# A nanobody interface with a metal-sulfur cluster assembly factor

The target was a metal-sulfur cluster assembly factor: MSPSALTKENVEDALTLVFDPEIHVDIVTMGLIYGVEILENKNVKVTMTMTTVACPYAPQLLKDVEEAVKEAGAHEVEIDVVFDPPWKPTPELRAMLGV

The starting nanobody, numbered sequentially along its chain, was: QVQLVESGGGLVQPGGSLRLSCAASGSTSPFLSSGWYRQAPGKQRELVAHINFLGRTKYADSVKGRFTISRDNAKNTVYLQMNSLKPEDTAVYYCNEIRVSDDYDDEDYLDFYSSWGQGTQVTVSS

A model of the two together, with the target as the first chain:
């Protein structure tokens, strides 16, 4: 489905199609997305984390995020990977895992 | 500590079938995902098939439609059914499993750990 407008909600929806390469759960359910900002000129900033600081799959994950956000209508995508606060699973992910 | 034991490899003619098994033991922590990887001489290890705790699967393009990954949760065993085998499928096949760490992580955080089997040889030759 083509996006009709560039909004935070539409970007977040697009990010549900991006999957963690190790456990193959979408990164929104994983709790990896800390923030989405719509900037001037349809640029978008995504603030996110990873489950570990030494993720060998980071380049592919970041490329997948960029592509999903561009498909939602973004012109340029800035990804800010942070580890503070440390990653914490969402209540949804905990329920799915039974922890 | 999870211990992974692969079985089911061997020599098979082109067009044949094999079923690989990866039995996990020694863990009480929740299962997250498992995959089969392969490495042929002179090549890098590549993902063949992956399955997660929700049953979602992913396949390498080169095996799509010929290989099927599945898991029997009760037996803690992951399978790779390999049909229509080709000489290009010749490799050592490794299973991998990712689980939640069982070190009393507090209620706010989780860690994962990865385990690998020792590998099983698959040879497709006439």
């Amino acid at each position: 489905m083509s996006p009709s407008a560039l909004t935070k909600e539409n970007v977040e929806d697009a990010l549900t199609l991006v999957f963690d390469p190790e456990i193959h759960v979408d990164i929104v359910t994983m709790g990896l997305i800390y923030g989405v900002e719509i900037l001037e000129n349809k640029n978008v900033k995504v603030t996110m984390t990873m489950t570990t600081v030494a993720c060998p799959y980071a380049p592919q994950l970041l490329k997948d995020v960029e592509e999903a956000v561009k498909e939602a209508g973004a012109h340029e995508v800035e990804i800010d990977v942070v580890f503070d606060p440390p990653w914490k699973p969402t209540p949804e992910l905990r329920a799915m895992l039974g922890v | 500590q999870v211990q992974l034991v692969e079985s089911g490899g061997g020599l098979v003619q082109p067009g044949g079938s094999l079923r690989l098994s990866c039995a996990a033991s020694g863990s009480t922590s929740p299962f997250l995902s498992s995959g089969w990887y392969r490495q042929a001489p002179g090549k890098q290890r590549e993902l063949v098939a992956h399955i997660n705790f929700l049953g979602r699967t992913k396949y390498a393009d080169s095996v799509k439609g010929r290989f099927t990954i599945s898991r029997d949760n009760a037996k803690n065993t992951v399978y790779l059914q390999m049909n229509s085998l080709k000489p290009e499928d010749t490799a050592v096949y490794y299973c991998n499993e990712i689980r939640v760490s069982d070190d009393y992580d507090d209620e706010d955080y989780l860690d994962f750990y990865s385990s690998w089997g020792q590998g099983t040889q698959v040879t497709v030759s006439s």

All structures and binding effects described here were computed, and none was measured.

## Contacts across the three binding loops

The first mutant changed the binder's phenylalanine 53 to isoleucine and leucine 110 to aspartate, and predicted affinity decreased from that of the starting design, the initial reference. Phe53 had rested against target Val25, Met96 and Leu97, and Leu110 against target Pro89 and Val99. No reliable complex emerged, perhaps because a smaller side chain and a charge suited these nonpolar surfaces poorly.

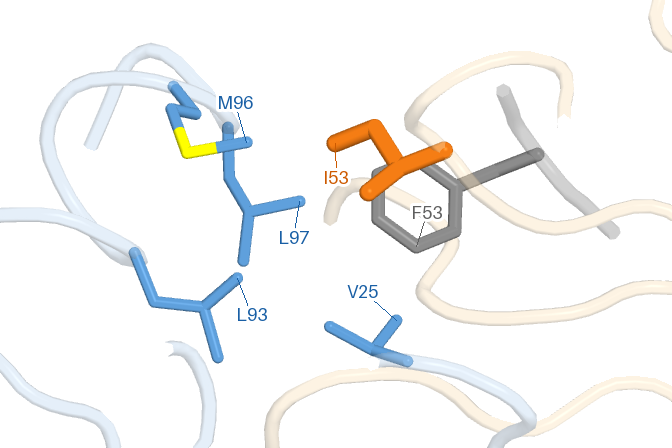
Phenylalanine 53 to isoleucine beside target Val25, Met96 and Leu97, with the old side chain gray, the new orange and target residues blue. Throughout, dashed lines are the polar contacts of just the one model drawn; the description keeps to bonds found in a majority of the models.

Serine 33 to aspartate with arginine 56 to glycine was predicted to be damaging. Ser33 had hydrogen-bonded to the backbone of target Glu22, while Arg56 lay against target Phe19 and His24. The mutant's placement was uncertain, so repulsion between the new carboxylate and Glu22 remained only a possible cause.

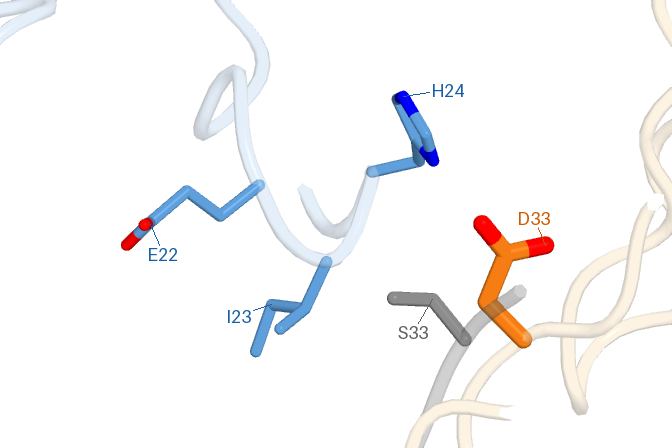
Serine 33 to aspartate near target Glu22, Ile23 and His24.

Changing leucine 32 to tyrosine and phenylalanine 53 to tyrosine gave an expected weaker binder. Both original residues had touched target Leu97, with Leu32 also reaching target Ile23. Hydroxyl groups may have been hard to accommodate on this greasy patch, though no dependable structure showed it.

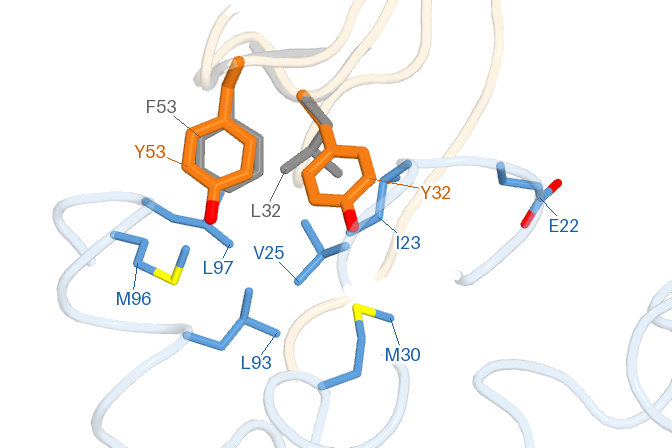
Leucine 32 and phenylalanine 53 to tyrosine, overlaid on the reference pose near target Ile23, Val25, Met96 and Leu97.

Leucine 110 to proline with phenylalanine 112 to valine came out behind in the prediction. Leu110 had met target Pro89 and Val99, and Phe112 had spanned target Ile23, Thr51 and Trp87. The binding mode became unclear, plausibly because the shorter side chains covered less surface or proline distorted CDR3.

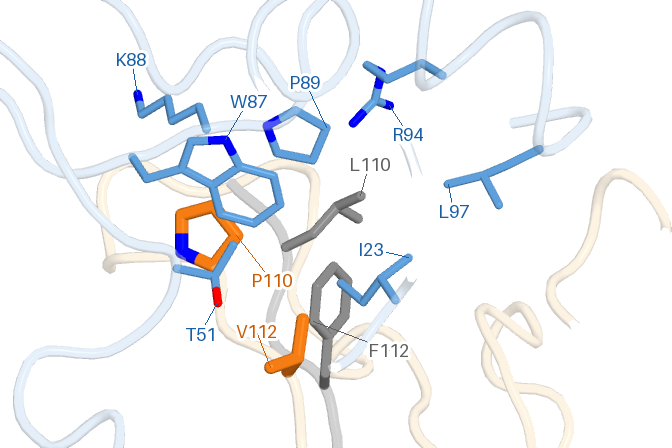
Leucine 110 to proline and phenylalanine 112 to valine near target Ile23, Thr51, Trp87 and Pro89.

With asparagine 52 to lysine and isoleucine 98 to phenylalanine, the nanobody was less likely to bind, by the model. Asn52 had hydrogen-bonded to the target backbone at Ile23 and His24, and Ile98 had touched target Glu22. The new contacts were unresolved, but a long lysine would probably struggle to reproduce the short amide's bonds.

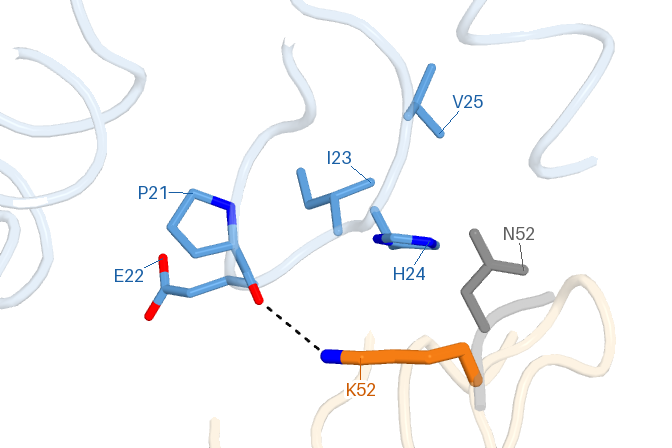
Asparagine 52 to lysine beside the target stretch from Pro21 to Val25.

## CDR3 and the target surface around Lys88

Leucine 32 to isoleucine with tyrosine 109 to valine was predicted to be tolerated, leaving the reference unchanged. Ile32 kept the contacts with target Ile23 and Leu97. Val109 gave up tyrosine's packing against target Pro86, Trp87 and Lys88 and only grazed Arg94, suggesting that the ring contributed little here.

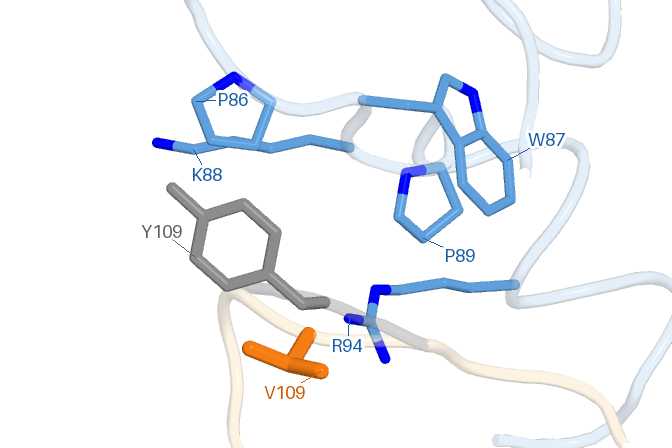
Tyrosine 109 to valine near target Pro86, Trp87, Lys88 and Arg94.

Arginine 56 to lysine with aspartate 108 to phenylalanine lowered predicted affinity. Arg56 had contacted target Phe19 and His24, whereas Asp108 only skirted target Lys88, Pro89 and Arg94. Removing an acid near two basic residues may have cost electrostatic attraction, but the mutant could not be placed reliably.

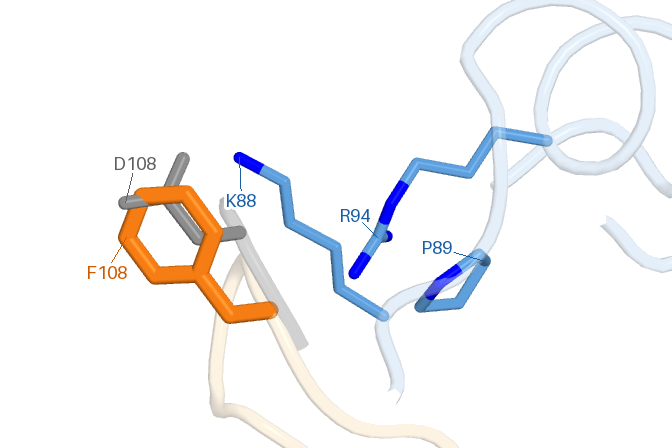
Aspartate 108 to phenylalanine near target Lys88, Pro89 and Arg94.

Arginine 56 to asparagine with tyrosine 109 to leucine came out about level in the prediction and was not retained. Asn56 let go of target Phe19 and His24, while Leu109 kept target Pro86 and Lys88 but lost Trp87. Gains elsewhere, including a hydrogen bond from binder Asp111 to target Thr52, may have balanced the losses.

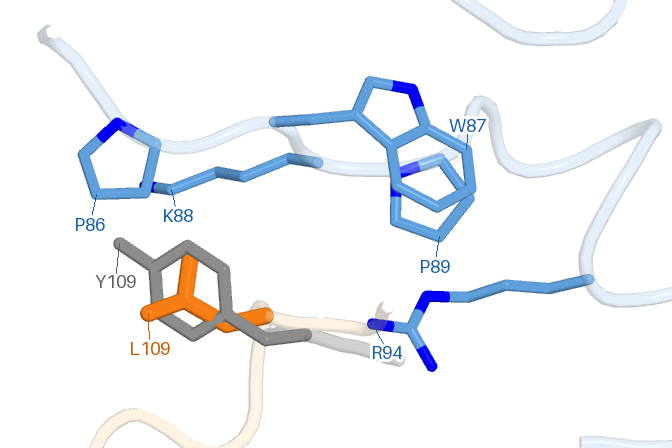
Tyrosine 109 to leucine beside target Pro86, Trp87 and Lys88.

Phenylalanine 53 to glutamine with leucine 110 to isoleucine was expected to weaken binding. No convincing arrangement replaced the old packing against target Val25, Met96, Leu97, Pro89 and Val99. Every replacement of Phe53 had accompanied a setback, which hinted at a preference for its nonpolar ring, although none was tested alone.

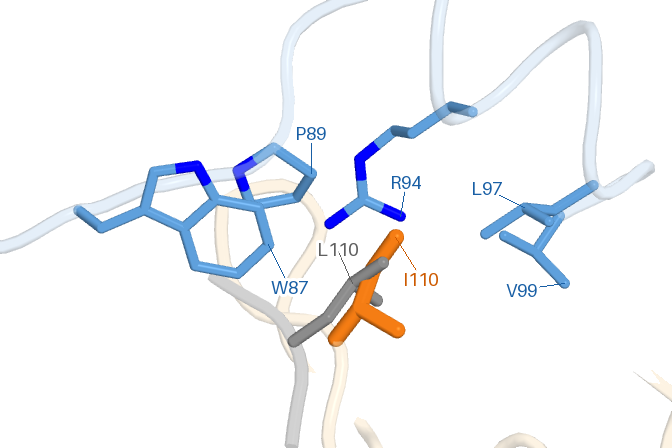
Leucine 110 to isoleucine near target Trp87, Pro89 and Val99.

## The target loop from Phe19 to Asp26

Predicted affinity increased with lysine 58 to leucine and glutamate 107 to proline, and this mutant became the reference. Leu58 settled against target His24, which lysine had only brushed. Pro107 preserved a backbone hydrogen bond to target Arg94 and may have stiffened CDR3. Binder Tyr37 also gained a hydrogen bond to target Tyr57.

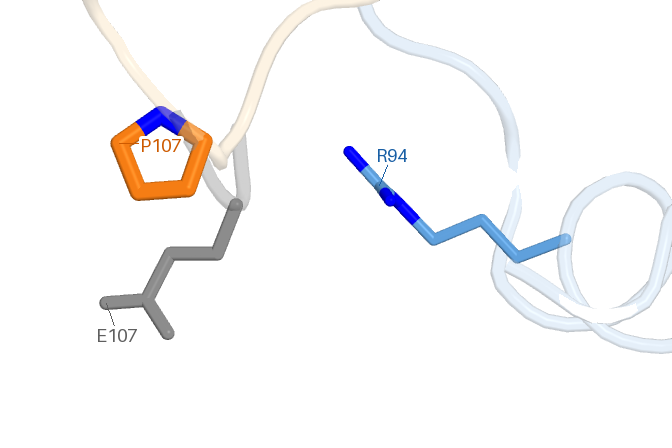
Glutamate 107 to proline beside target Arg94.

Arginine 56 to glutamate with isoleucine 98 to tryptophan was predicted to be advantageous, and both mutations were carried forward. Where isoleucine had touched only target Glu22, Trp98 also reached target Ile23 and Val53 and hydrogen-bonded to the Glu22 backbone. Binder His50 lost its bond to that backbone, and binder Ser33 switched to the backbone of Ile23.

Glu56 still lay against target Phe19 but brought its negative charge close to target Asp26. The indole, offering both a broad surface and a hydrogen-bond donor, may have outweighed that repulsion.

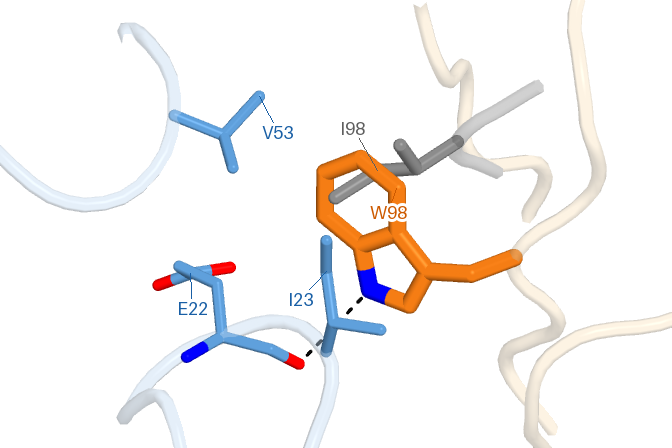
Isoleucine 98 to tryptophan beside target Glu22, Ile23 and Val53.

Reverting leucine 58 to lysine while changing phenylalanine 112 to tryptophan gave an expected stronger binder, the next reference. Trp112 kept phenylalanine's contacts with target Ile23, Met30 and Trp87, reached Thr51, and made a hydrogen bond to Glu22 that a phenyl ring could not supply. Lys58 leaned on target Phe19, whereas leucine had by then only grazed target His24. Leucine thus appeared dispensable at this position.

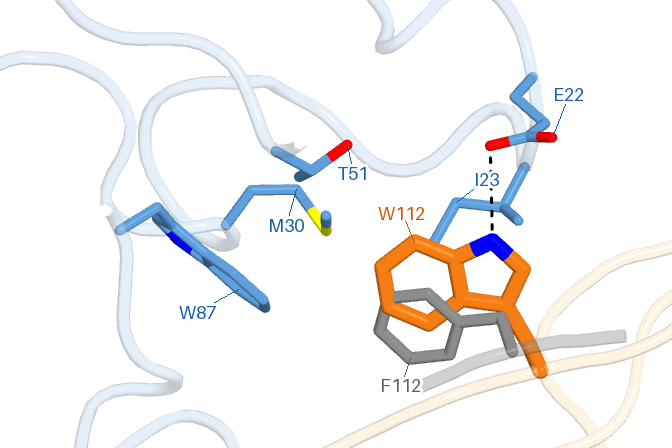
Phenylalanine 112 to tryptophan among target Glu22, Ile23, Met30, Thr51 and Trp87.

## CDR1 and the surface around target Arg94

Phenylalanine 31 to isoleucine with proline 107 to glutamine left predicted affinity about the same, and the reference stood. Either residue at position 31 scarcely reached target Leu97. Pro107 now only skimmed target Pro89 and Arg94, and although Gln107 restored a backbone hydrogen bond to Arg94, binder Tyr104 lost its own, possibly an even exchange.

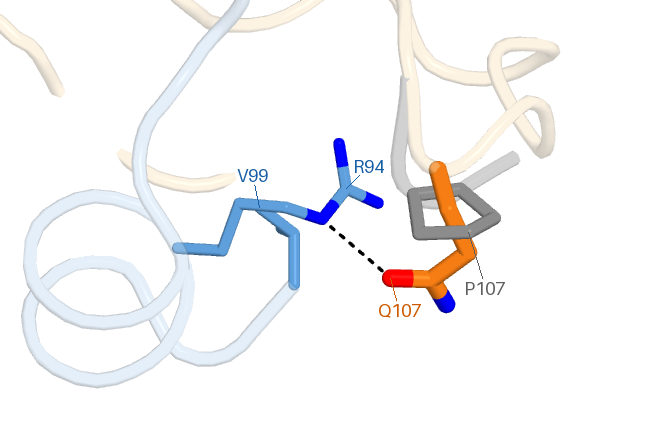
Proline 107 to glutamine near target Arg94 and Val99.

Serine 33 to glutamine with tyrosine 109 to leucine came out far behind in the prediction. Ser33 had hydrogen-bonded to the backbone of target Ile23, and the Tyr109 backbone to target Arg94. The mutant had no well-defined binding mode. Because Leu109 had been tolerated earlier, crowding by glutamine seemed the likelier cause, although the surrounding interface had since changed.

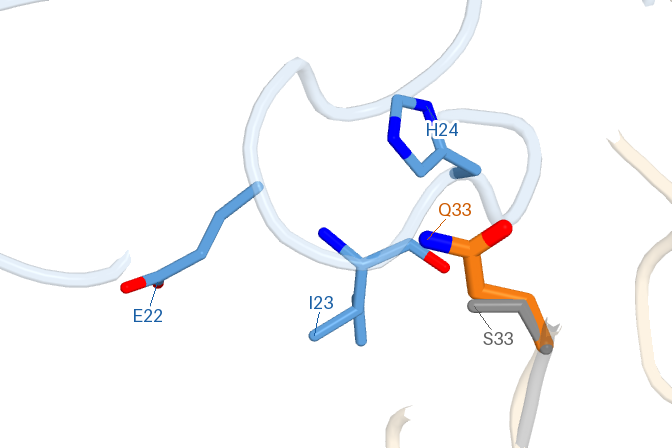
Serine 33 to glutamine, overlaid on the reference pose near target Glu22, Ile23 and His24.

Phenylalanine 31 to tyrosine with leucine 32 to isoleucine made binding more likely, by the model, and both entered the reference. Tyr31 remained at the fringe of target Leu97, Ile32 kept target Ile23 but lost Leu97, and binder Val100 gained contact with target Val99. These small shifts did not clearly explain the improvement.

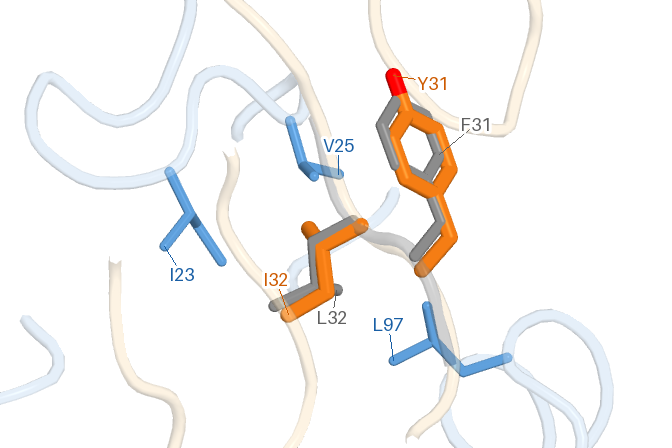
Leucine 32 to isoleucine and phenylalanine 31 to tyrosine near target Ile23, Val25 and Leu97.

Leucine 54 to alanine with aspartate 106 to asparagine sharply decreased predicted affinity. Leu54 had rested on target Thr29, and the Asp106 backbone had hydrogen-bonded to target Arg94. Lost packing, weaker attraction to the arginine or an altered loop shape could have contributed, but no trustworthy complex was available to distinguish them.

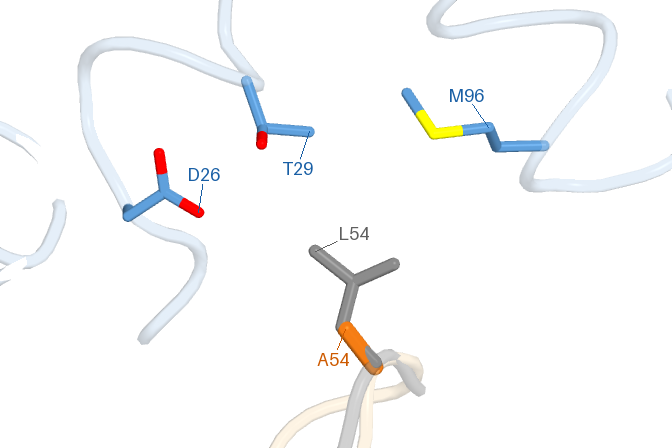
Leucine 54 to alanine, overlaid on the reference pose near target Asp26, Thr29 and Met96.

Tyrosine 31 to proline with tyrosine 109 to asparagine was predicted to be damaging. Pro31 still grazed target Leu97, but Asn109 lost the backbone bond to target Arg94 and found no lasting partner. The nanobody shifted, gaining contacts around target Thr29, Leu93 and Leu97 while losing others at Phe19, His24 and Val99. Changed loop conformations may have spread the effect across the interface.

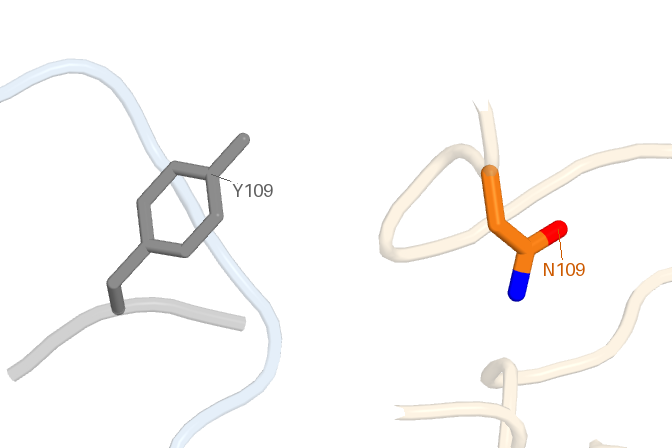
Tyrosine 109 to asparagine, with the reference binder overlaid on the new pose and no target residue close enough to draw.

Tyrosine 104 to methionine with aspartate 106 to leucine yielded an expected weaker binder. Both original residues had bonded to target Arg94 through their backbones, and Tyr104 had also touched target Val99. Neither replacement held a stable contact, and binder Trp112 lost its bond to target Glu22. The original side chains may have helped position the CDR3 backbone.

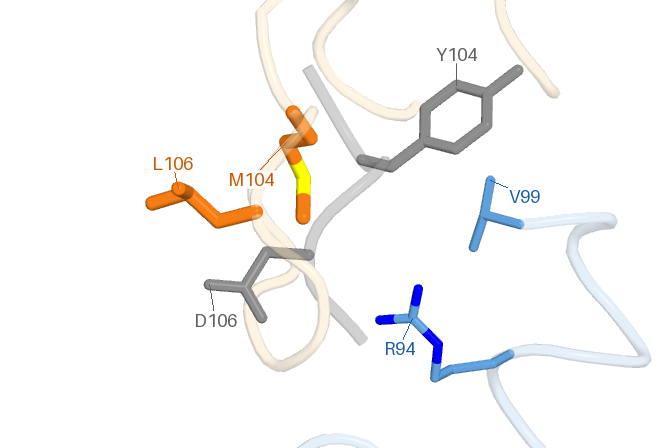
Tyrosine 104 to methionine and aspartate 106 to leucine near target Arg94 and Val99.

## The interface as a whole

The best design differed from the start by Tyr31, Ile32, Glu56, Trp98, Pro107 and Trp112. It came out far ahead of the starting nanobody in the prediction, with a confidently modelled interface.

Its sequence was: QVQLVESGGGLVQPGGSLRLSCAASGSTSPYISSGWYRQAPGKQRELVAHINFLGETKYADSVKGRFTISRDNAKNTVYLQMNSLKPEDTAVYYCNEWRVSDDYDDPDYLDWYSSWGQGTQVTVSS

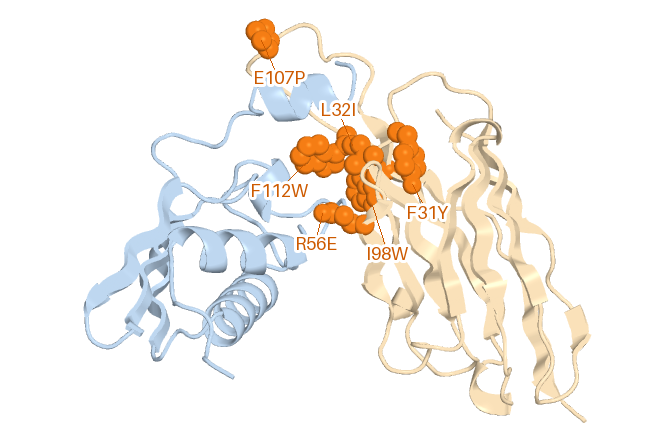
The final complex, with the target pale blue, the binder pale orange and side chains that differ from the start as orange spheres.

The predictions favored large aromatic hydrogen-bond donors at binder positions 98 and 112, against target Glu22 and Ile23, and small polar residues, Ser33 and Asn52, bonding to the neighboring target backbone. They also favored an aliphatic residue at 32, phenylalanine at 53 against target Val25, Met96 and Leu97, and leucines at 54 and 110. In CDR3, the preferred arrangement presented the backbones of Tyr104, Asp106 and Tyr109 to target Arg94, while binder Asp108 formed a salt bridge with target Lys88.

Binder positions 31, 56, 58 and 107 accepted more variety. The changes to avoid, by the model, were enlarging Ser33 or Asn52, replacing Phe53 or Leu110, shrinking residues 54 or 112, and removing the acids at 106 or 108. Because mutations came in pairs, these preferences for individual positions remained inferences.